# Shaping a minibinder for N-alpha-acetyltransferase 40

The target is N-alpha-acetyltransferase 40 from Betaproteobacteria.

Target sequence: MSTDAFTADTEHADTRPQPPAASRNGAFSLHPILVSDPELEYCLQLAHQNMSPYLERRGEQFSDGRWREFAPHSEFYLIVDDLDLTHAHVGFVSVRHDPDCPLALHIGDVQIEATQQNRGAGSTALQSVEHLAQSRGLSELTLNVFRDNPALRLYERFGFQLIDTQFYKYKMRKTL

Starting binder sequence: MKFFFKFSDPDFAKLILKYQEEYLSKAKKLKKKDPELAEEKMEEFKSFLKEFVSSKEFEEIWNKVMKEYKK

Co-folded model of the target and the binder:
Amino acid sequence: MSTDAFTADTEHADTRPQPPAASRNGAFSLHPILVSDPELEYCLQLAHQNMSPYLERRGEQFSDGRWREFAPHSEFYLIVDDLDLTHAHVGFVSVRHDPDCPLALHIGDVQIEATQQNRGAGSTALQSVEHLAQSRGLSELTLNVFRDNPALRLYERFGFQLIDTQFYKYKMRKTL
Amino acid sequence: MKFFFKFSDPDFAKLILKYQEEYLSKAKKLKKKDPELAEEKMEEFKSFLKEFVSSKEFEEIWNKVMKEYKK
Repeated sequence: MSTDAFTADTEHADTRPQPPAASRNGAFSLHPILVSDPELEYCLQLAHQNMSPYLERRGEQFSDGRWREFAPHSEFYLIVDDLDLTHAHVGFVSVRHDPDCPLALHIGDVQIEATQQNRGAGSTALQSVEHLAQSRGLSELTLNVFRDNPALRLYERFGFQLIDTQFYKYKMRKTL
Repeated sequence: MKFFFKFSDPDFAKLILKYQEEYLSKAKKLKKKDPELAEEKMEEFKSFLKEFVSSKEFEEIWNKVMKEYKK
């Protein structure tokens, strides 16, 4: 819920080509988890860490309890660095139904560890979610992002367009 | 308090109702003593609703919530 915003560093995020495999810092893939898996706590702690500054600037606090209660209504995927055997995952993405856009897959979270940003993980996660949506016969992606989150530039470069302005957030959509 | 809308998932609907009741209860208790904080709680609830319900459902819920809040 309070974790709809993307927090990856957008100055260098995600529009860069991946380097050749021999020189790559990572090849990323999405690995599904169940909300009953212990890895959900990793997702919660990363979302808490990344989103707290945005919420606190608005006089709110991140609620672990609320996040856990809503988690069963989303699908979760770890973002895995296939080339780094010492670091099992670098972030996660979650998706759910968009009640306003029945042909859309809504991105609830895209969270990348601070030390793993600017390596193309966020862009790869978005590409993977796009393919997932297409495989389900969906034709749109949607997300919400805090107005002051630099990830806005990543989403615009990835083809998302603003479709609604909410109190602290933009709602964005990409037609596939 | 009850709202006249349907979710296809009854567990999700109960969760929305739970948080609706919490926010409204807090805001109503604050309304006279600290009206700015009461308004902050209502804005937090609005943002919460917009994240999880459709725009059409939001308008229905919000109209009823504001009627109850203004009592």

All structures and binding outcomes here are computational predictions, not measurements.

## The first helix and target Phe70

What do Leu15→Ala and Ile16→Pro do to the binder, whose Leu15 touches target Glu69 and Phe70 while Ile16 touches Phe70? They are predicted to be very harmful, leaving no reliable binding arrangement. Alanine probably covers too little surface, and proline may disrupt the helix. The parent, meaning the best design so far, stays unchanged unless a design improves on it.

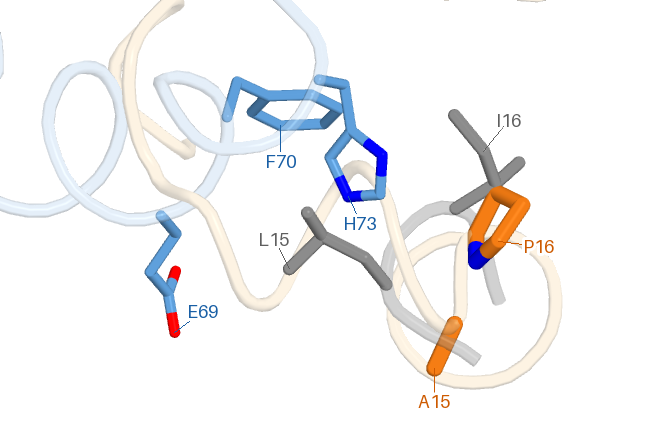
Leu15→Ala and Ile16→Pro overlaid on the parent's pose, with old side chains gray, new ones orange, and target Glu69, Phe70 and His73 blue. In every panel, a dashed line is a polar contact in that particular model; the description keeps to bonds found in a majority of the models.

What about Leu15→Val, Tyr23→Phe and Lys50→Glu? Binder Tyr23 hydrogen-bonds to target Arg66, and Lys50 rests against target Gln166. This set is predicted to be strongly deleterious, and the binder cannot be placed with confidence. Losing the tyrosine hydroxyl or reversing the lysine's charge could contribute.

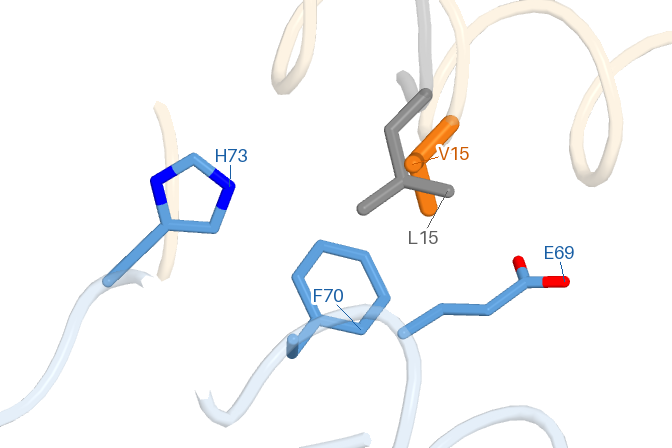
Leu15→Val beside target Glu69, Phe70 and His73.

How do Tyr19→His and Glu51→Tyr fare? Binder Tyr19 lies against target Arg66, Glu69 and Phe70, hydrogen-bonding to Glu69, while Glu51 forms salt bridges with target Arg96 and Lys169. The pair is predicted to be harmful, with docking uncertain. A smaller ring and a lost charge plausibly weaken both patches.

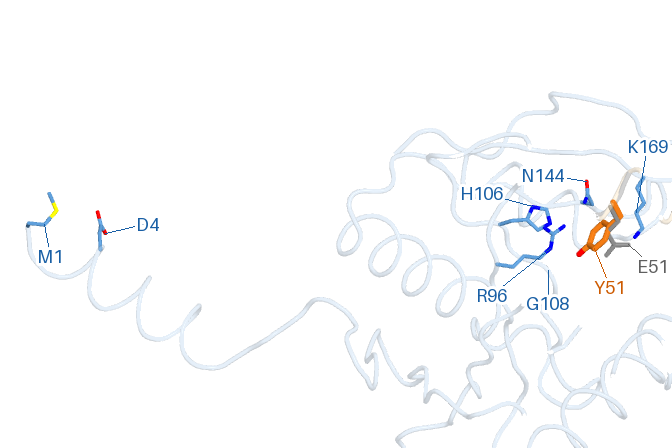
Glu51→Tyr with target residues including Arg96, Asn144 and Lys169.

## The aromatic patch and neighboring loops

What follows from Phe52→Tyr and Ser54→Pro, at positions touching target Phe70 and Pro99 respectively? The design is predicted to be beneficial and becomes the parent. Both contacts persist. Binder Lys41 gains a salt bridge to target Glu60 and Ser47 a hydrogen bond to target Gln166, although Glu51 loses its bridge to target Lys169. Proline may steady the binder's loop, but neither replacement is tested alone.

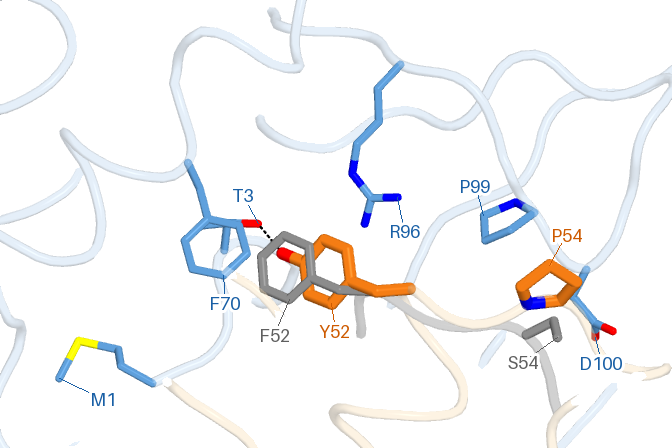
Phe52→Tyr and Ser54→Pro near target Phe70, Arg96, Pro99 and Asp100.

With Lys41 now paired with target Glu60, and Phe48 against target Phe70, what do Lys41→Tyr and Phe48→Leu do? They are predicted to be deleterious. Leu48 still reaches Phe70, but Tyr41 finds no stable partner, the binder shifts, and Ser47 lets go of target Gln166. The lost polar contacts may explain the decline.

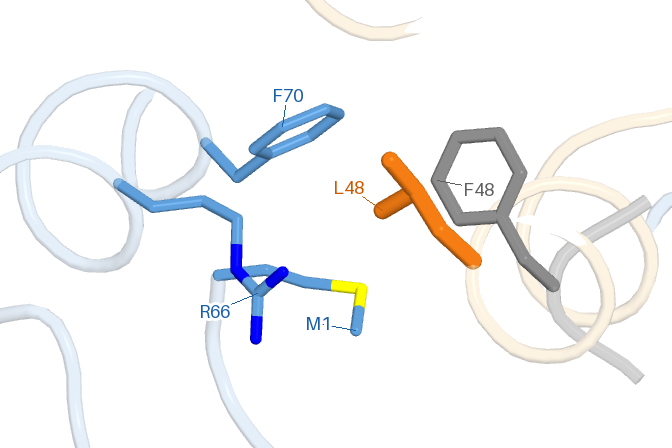
Phe48→Leu beside target Met1, Arg66 and Phe70.

What happens with Phe12→Leu and Leu15→Val? Both original residues touch target Phe70, with Phe12 also meeting target His73 and Leu15 target Glu69. The pair is predicted to be harmful here. The smaller side chains keep the same partners, so the contacts offer no clear explanation.

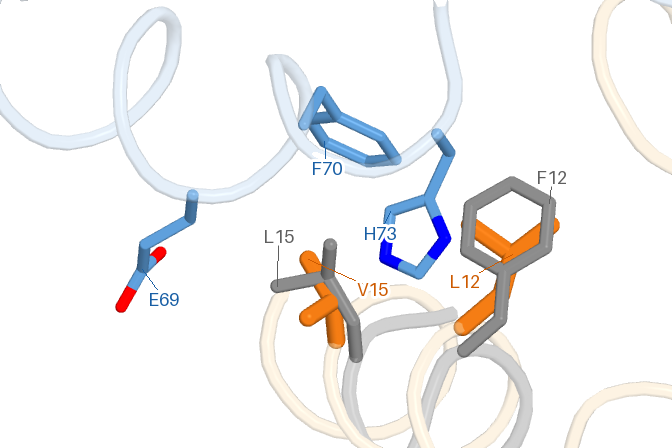
Phe12→Leu and Leu15→Val with target Glu69, Phe70 and His73.

And if Leu15→Val comes instead with Leu37→Arg, at a position lacking any stable target contact? This combination is predicted to be very harmful. No dependable complex emerges, so the cause is unclear, though reduced coverage of target Phe70 is a candidate.

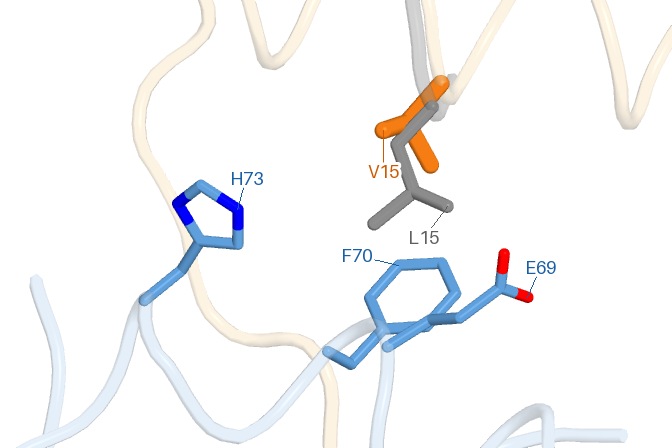
Leu15→Val overlaid on the parent's pose near target Glu69, Phe70 and His73.

How does the binder respond to Tyr19→Trp and Glu44→Asp? Its Tyr19 spans target Arg66, Glu69 and Phe70, and its Glu44 sits near the like charge of target Glu60. The design is predicted to be severely deleterious, without a settled placement. Tryptophan may fit poorly, and aspartate retains the negative charge.

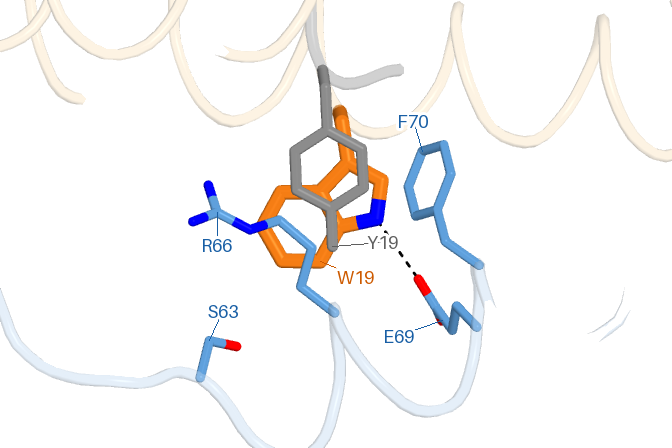
Tyr19→Trp among target Ser63, Arg66, Glu69 and Phe70.

## The target loops at Glu60 and Phe167

What comes of Leu37→Arg, Lys41→Tyr and Ser47→Asp? In the parent, Leu37 has no regular partner, Lys41 pairs with target Glu60, and Ser47 hydrogen-bonds to target Gln166. The trio is predicted to be helpful and is carried forward. Arg37 takes over the Glu60 salt bridge, Tyr41 touches target Met1, and Asp47 hydrogen-bonds to the backbone of target Phe167 and Tyr168. A carboxylate suits exposed backbone NH groups, and the relocated bridge may explain why Lys41 can now be spared.

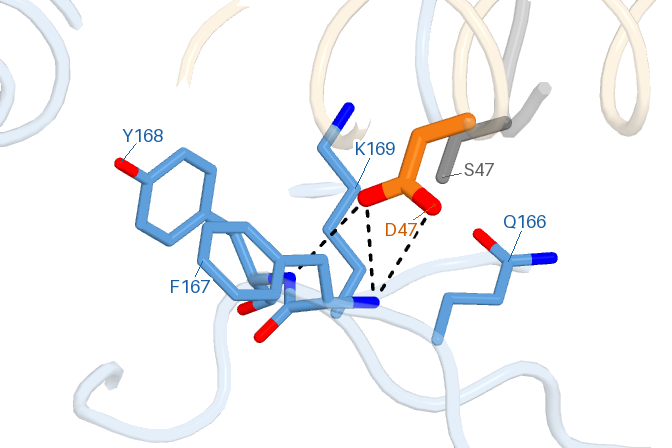
Ser47→Asp beside target Gln166, Phe167, Tyr168 and Lys169.

## The nonpolar center and its rim

What is the effect of Phe12→Asn, Lys26→Leu and Phe48→Asp? Binder Phe12 contacts target Phe70 and His73, Phe48 contacts target Arg66 and Phe70, and Lys26 only grazes target Met1 and Glu60. These replacements are predicted to be highly deleterious. The model finds no convincing fit, probably because two polar groups replace rings that cover Phe70.

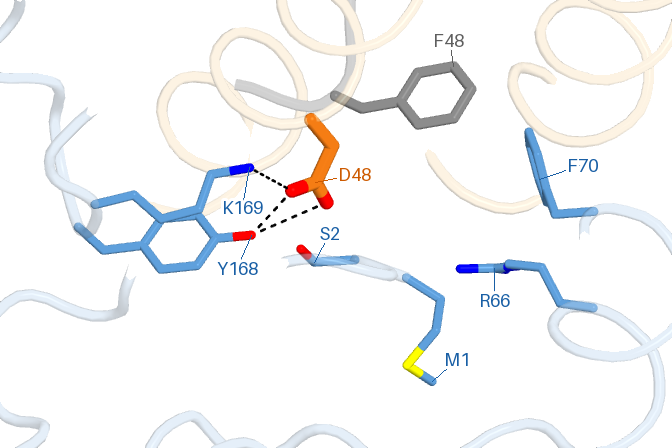
Phe48→Asp with target residues including Arg66, Phe70 and Tyr168.

How about Phe12→Arg, Leu15→Ala and Glu51→Arg, which alter two contacts with target Phe70 and a salt bridge to target Arg96? They are predicted to be very harmful, and the binder's position becomes uncertain. Likely causes are lost nonpolar packing and repulsion between binder Arg51 and target Arg96.

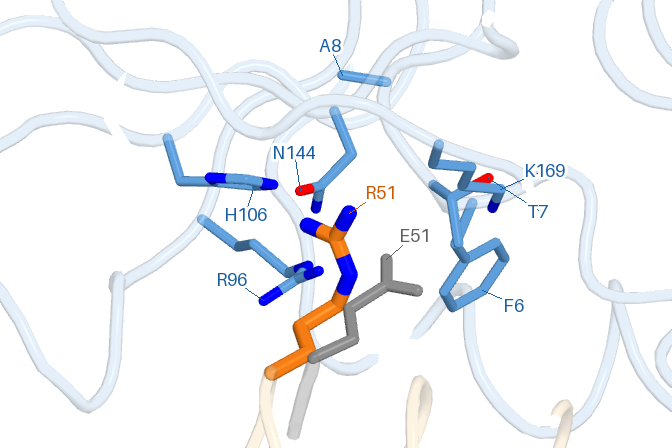
Glu51→Arg overlaid on the parent's pose near target Arg96, His106, Asn144 and Lys169.

Where do Lys6→Ala, Leu15→Ile and Glu43→Phe lead? Binder Lys6 has no lasting target contact, Leu15 meets target Glu69 and Phe70, and Glu43 leans on target Phe167. The set is predicted to be strongly deleterious. Ile15 and Phe43 keep those partners, leaving the drop unexplained by contacts.

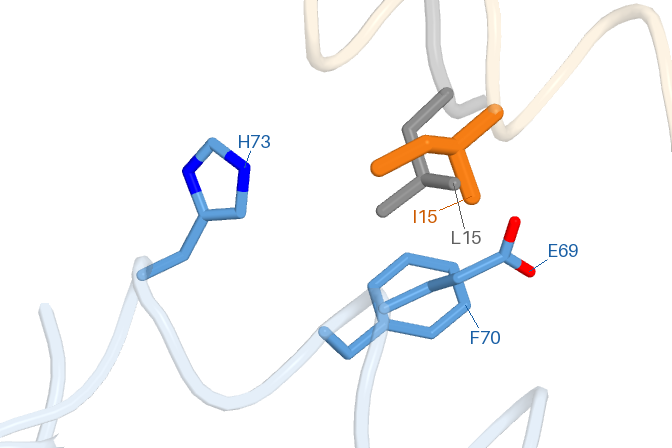
Leu15→Ile next to target Glu69, Phe70 and His73.

What do Phe5→Met, Phe12→His and Lys18→Asn bring? Binder Phe5 does not consistently reach the target, Phe12 covers target Phe70 and His73, and Lys18 pairs with target Glu69. Together they are predicted to be very harmful, with no trustworthy docking. A more polar ring and a missing salt bridge may both matter.

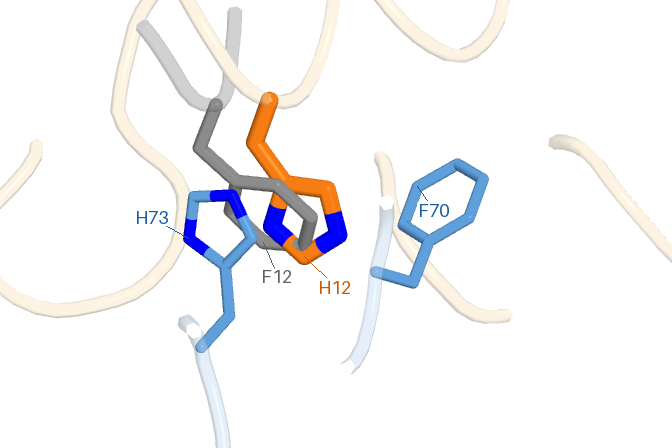
Phe12→His beside target Phe70 and His73.

What of Asp11→Gly, Ser25→Glu and Lys46→Asn, where Asp11 merely brushes target His73 and the others lack stable partners? This design is predicted to be beneficial and becomes the parent. Asn46 now touches target Phe167, while Gly11 and Glu25 remain peripheral. Binder Glu43 gains a hydrogen bond to target Tyr168, and Tyr41 meets target Glu60. A closer fit to these loops may be responsible, though no single replacement can be credited.

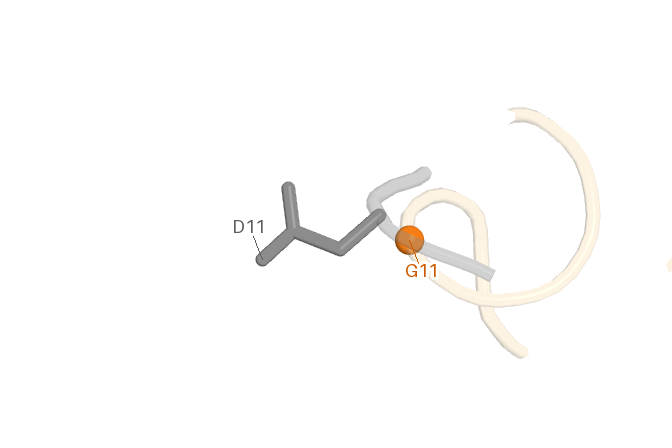
Asp11→Gly, with no target residue near enough to draw.

What happens under Leu15→Arg, Glu43→Gln and Asn46→Asp? Binder Leu15 adjoins target Glu69 and Phe70, the other two touch target Phe167, and Glu43 also bonds to target Tyr168. The combination is predicted to be severely harmful and yields no well-defined complex. Placing a long, charged side chain against Phe70 is one plausible cause.

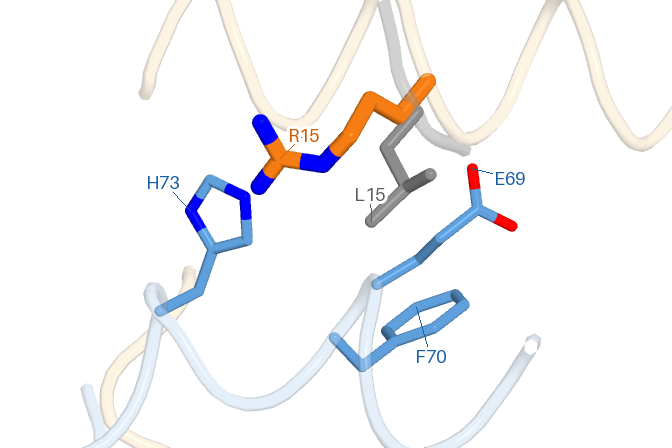
Leu15→Arg overlaid on the parent's pose beside target Glu69, Phe70 and His73.

## The two helices across target Arg66, Phe70 and Phe167

How do Phe12→Leu and Leu15→Val, both on target Phe70, fare alongside Asp47→Asn, at the residue bonding to the backbone of target Phe167 and Tyr168? The design is predicted to be deleterious. Leu12 and Val15 retain their partners, but Asn47 bonds only to Phe167. The lost bond may contribute, although the other two replacements were already unfavorable in an earlier parent.

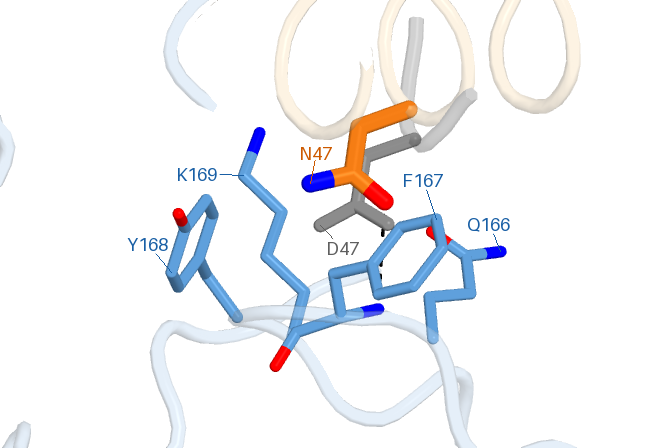
Asp47→Asn near target Gln166, Phe167, Tyr168 and Lys169.

What if Phe12→Leu and Leu15→Val are joined by Tyr23→Asp, replacing a ring that touches and hydrogen-bonds to target Arg66? This set is predicted to be helpful, and all three are kept. Asp23 forms a salt bridge with Arg66, while Leu12 and Val15 still meet target Phe70. The charge pair may outweigh the cost of smaller side chains, or work with them, but Asp23 is never tested alone.

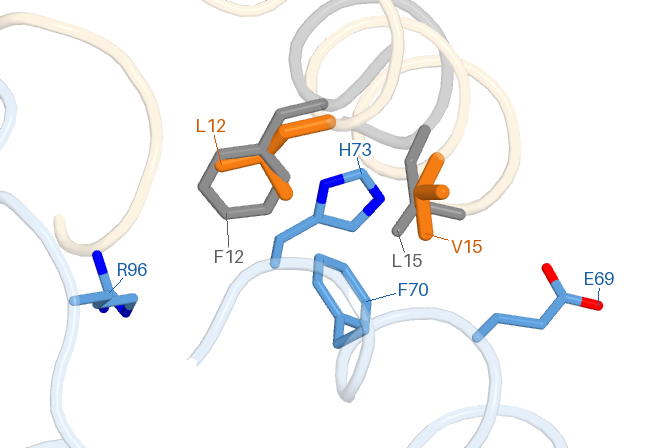
Phe12→Leu and Leu15→Val with target Glu69, Phe70, His73 and Arg96.

What results from Pro35→Leu, Phe45→Ala and Phe48→Leu, when only Phe48 has a steady partner, target Phe70? They are predicted to be strongly deleterious, leaving the binding geometry unresolved. Leucine may be a poor substitute for that ring, and the other replacements could disturb the binder's own fold.

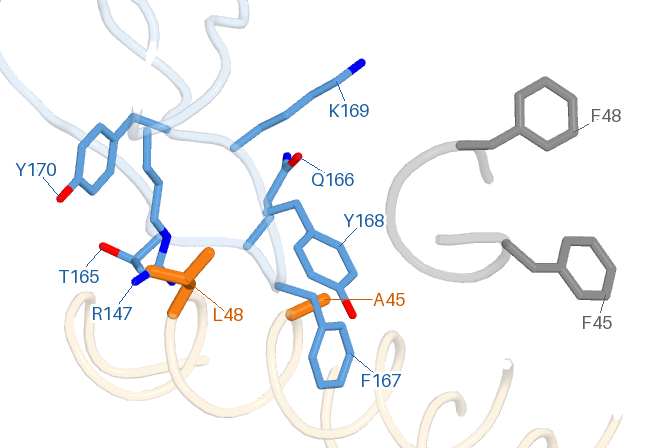
Phe48→Leu and Phe45→Ala overlaid on the parent's pose, with target residues including Gln166, Phe167 and Tyr168.

## The whole interface

The best design is the one that adds Phe12→Leu, Leu15→Val and Tyr23→Asp. It inherits Phe52→Tyr, Ser54→Pro, Leu37→Arg, Lys41→Tyr, Ser47→Asp, Asp11→Gly, Ser25→Glu and Lys46→Asn. It is predicted to be far better than the start, with a confidently modelled interface.

Its sequence is: MKFFFKFSDPGLAKVILKYQEEDLEKAKKLKKKDPERAEEYMEEFNDFLKEYVPSKEFEEIWNKVMKEYKK

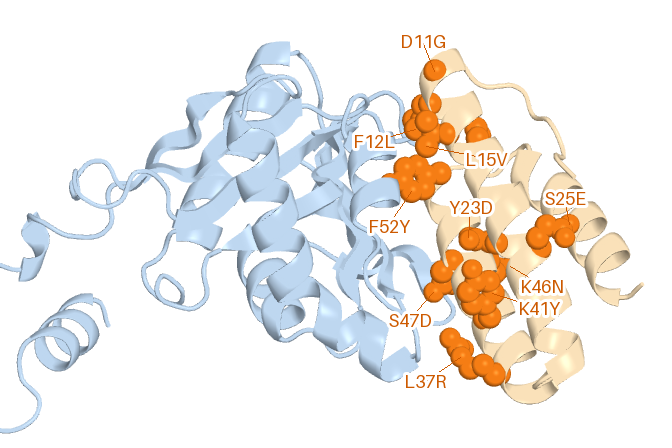
The final complex, with the target pale blue, the binder pale orange, and side chains that differ from the start as orange spheres.

The predictions favor nonpolar cover for target Phe70, supplied by binder Leu12, Val15 and the rings of Tyr19, Phe48 and Tyr52. Around it they favor complementary charges: binder Lys18, Asp23, Arg37 and Lys50 face target Glu69, Arg66, Glu60 and Asp164 respectively, and binder Glu51 meets target Arg96 and Lys169. At target Phe167 and Tyr168, they favor a backbone-binding carboxylate at binder position 47, supported by Glu43 and Asn46. Binder Pro54 and Ser55 engage target Pro99 and Asp100.

They disfavor designs with polar or charged residues at binder positions 12, 15 or 48, proline at 16, leucine at 48, or replacements of Tyr19 or Glu51. Because every design changes several residues, these preferences depend on context: Leu12, Val15, Arg37 and Tyr41 all appear in both favored and disfavored combinations.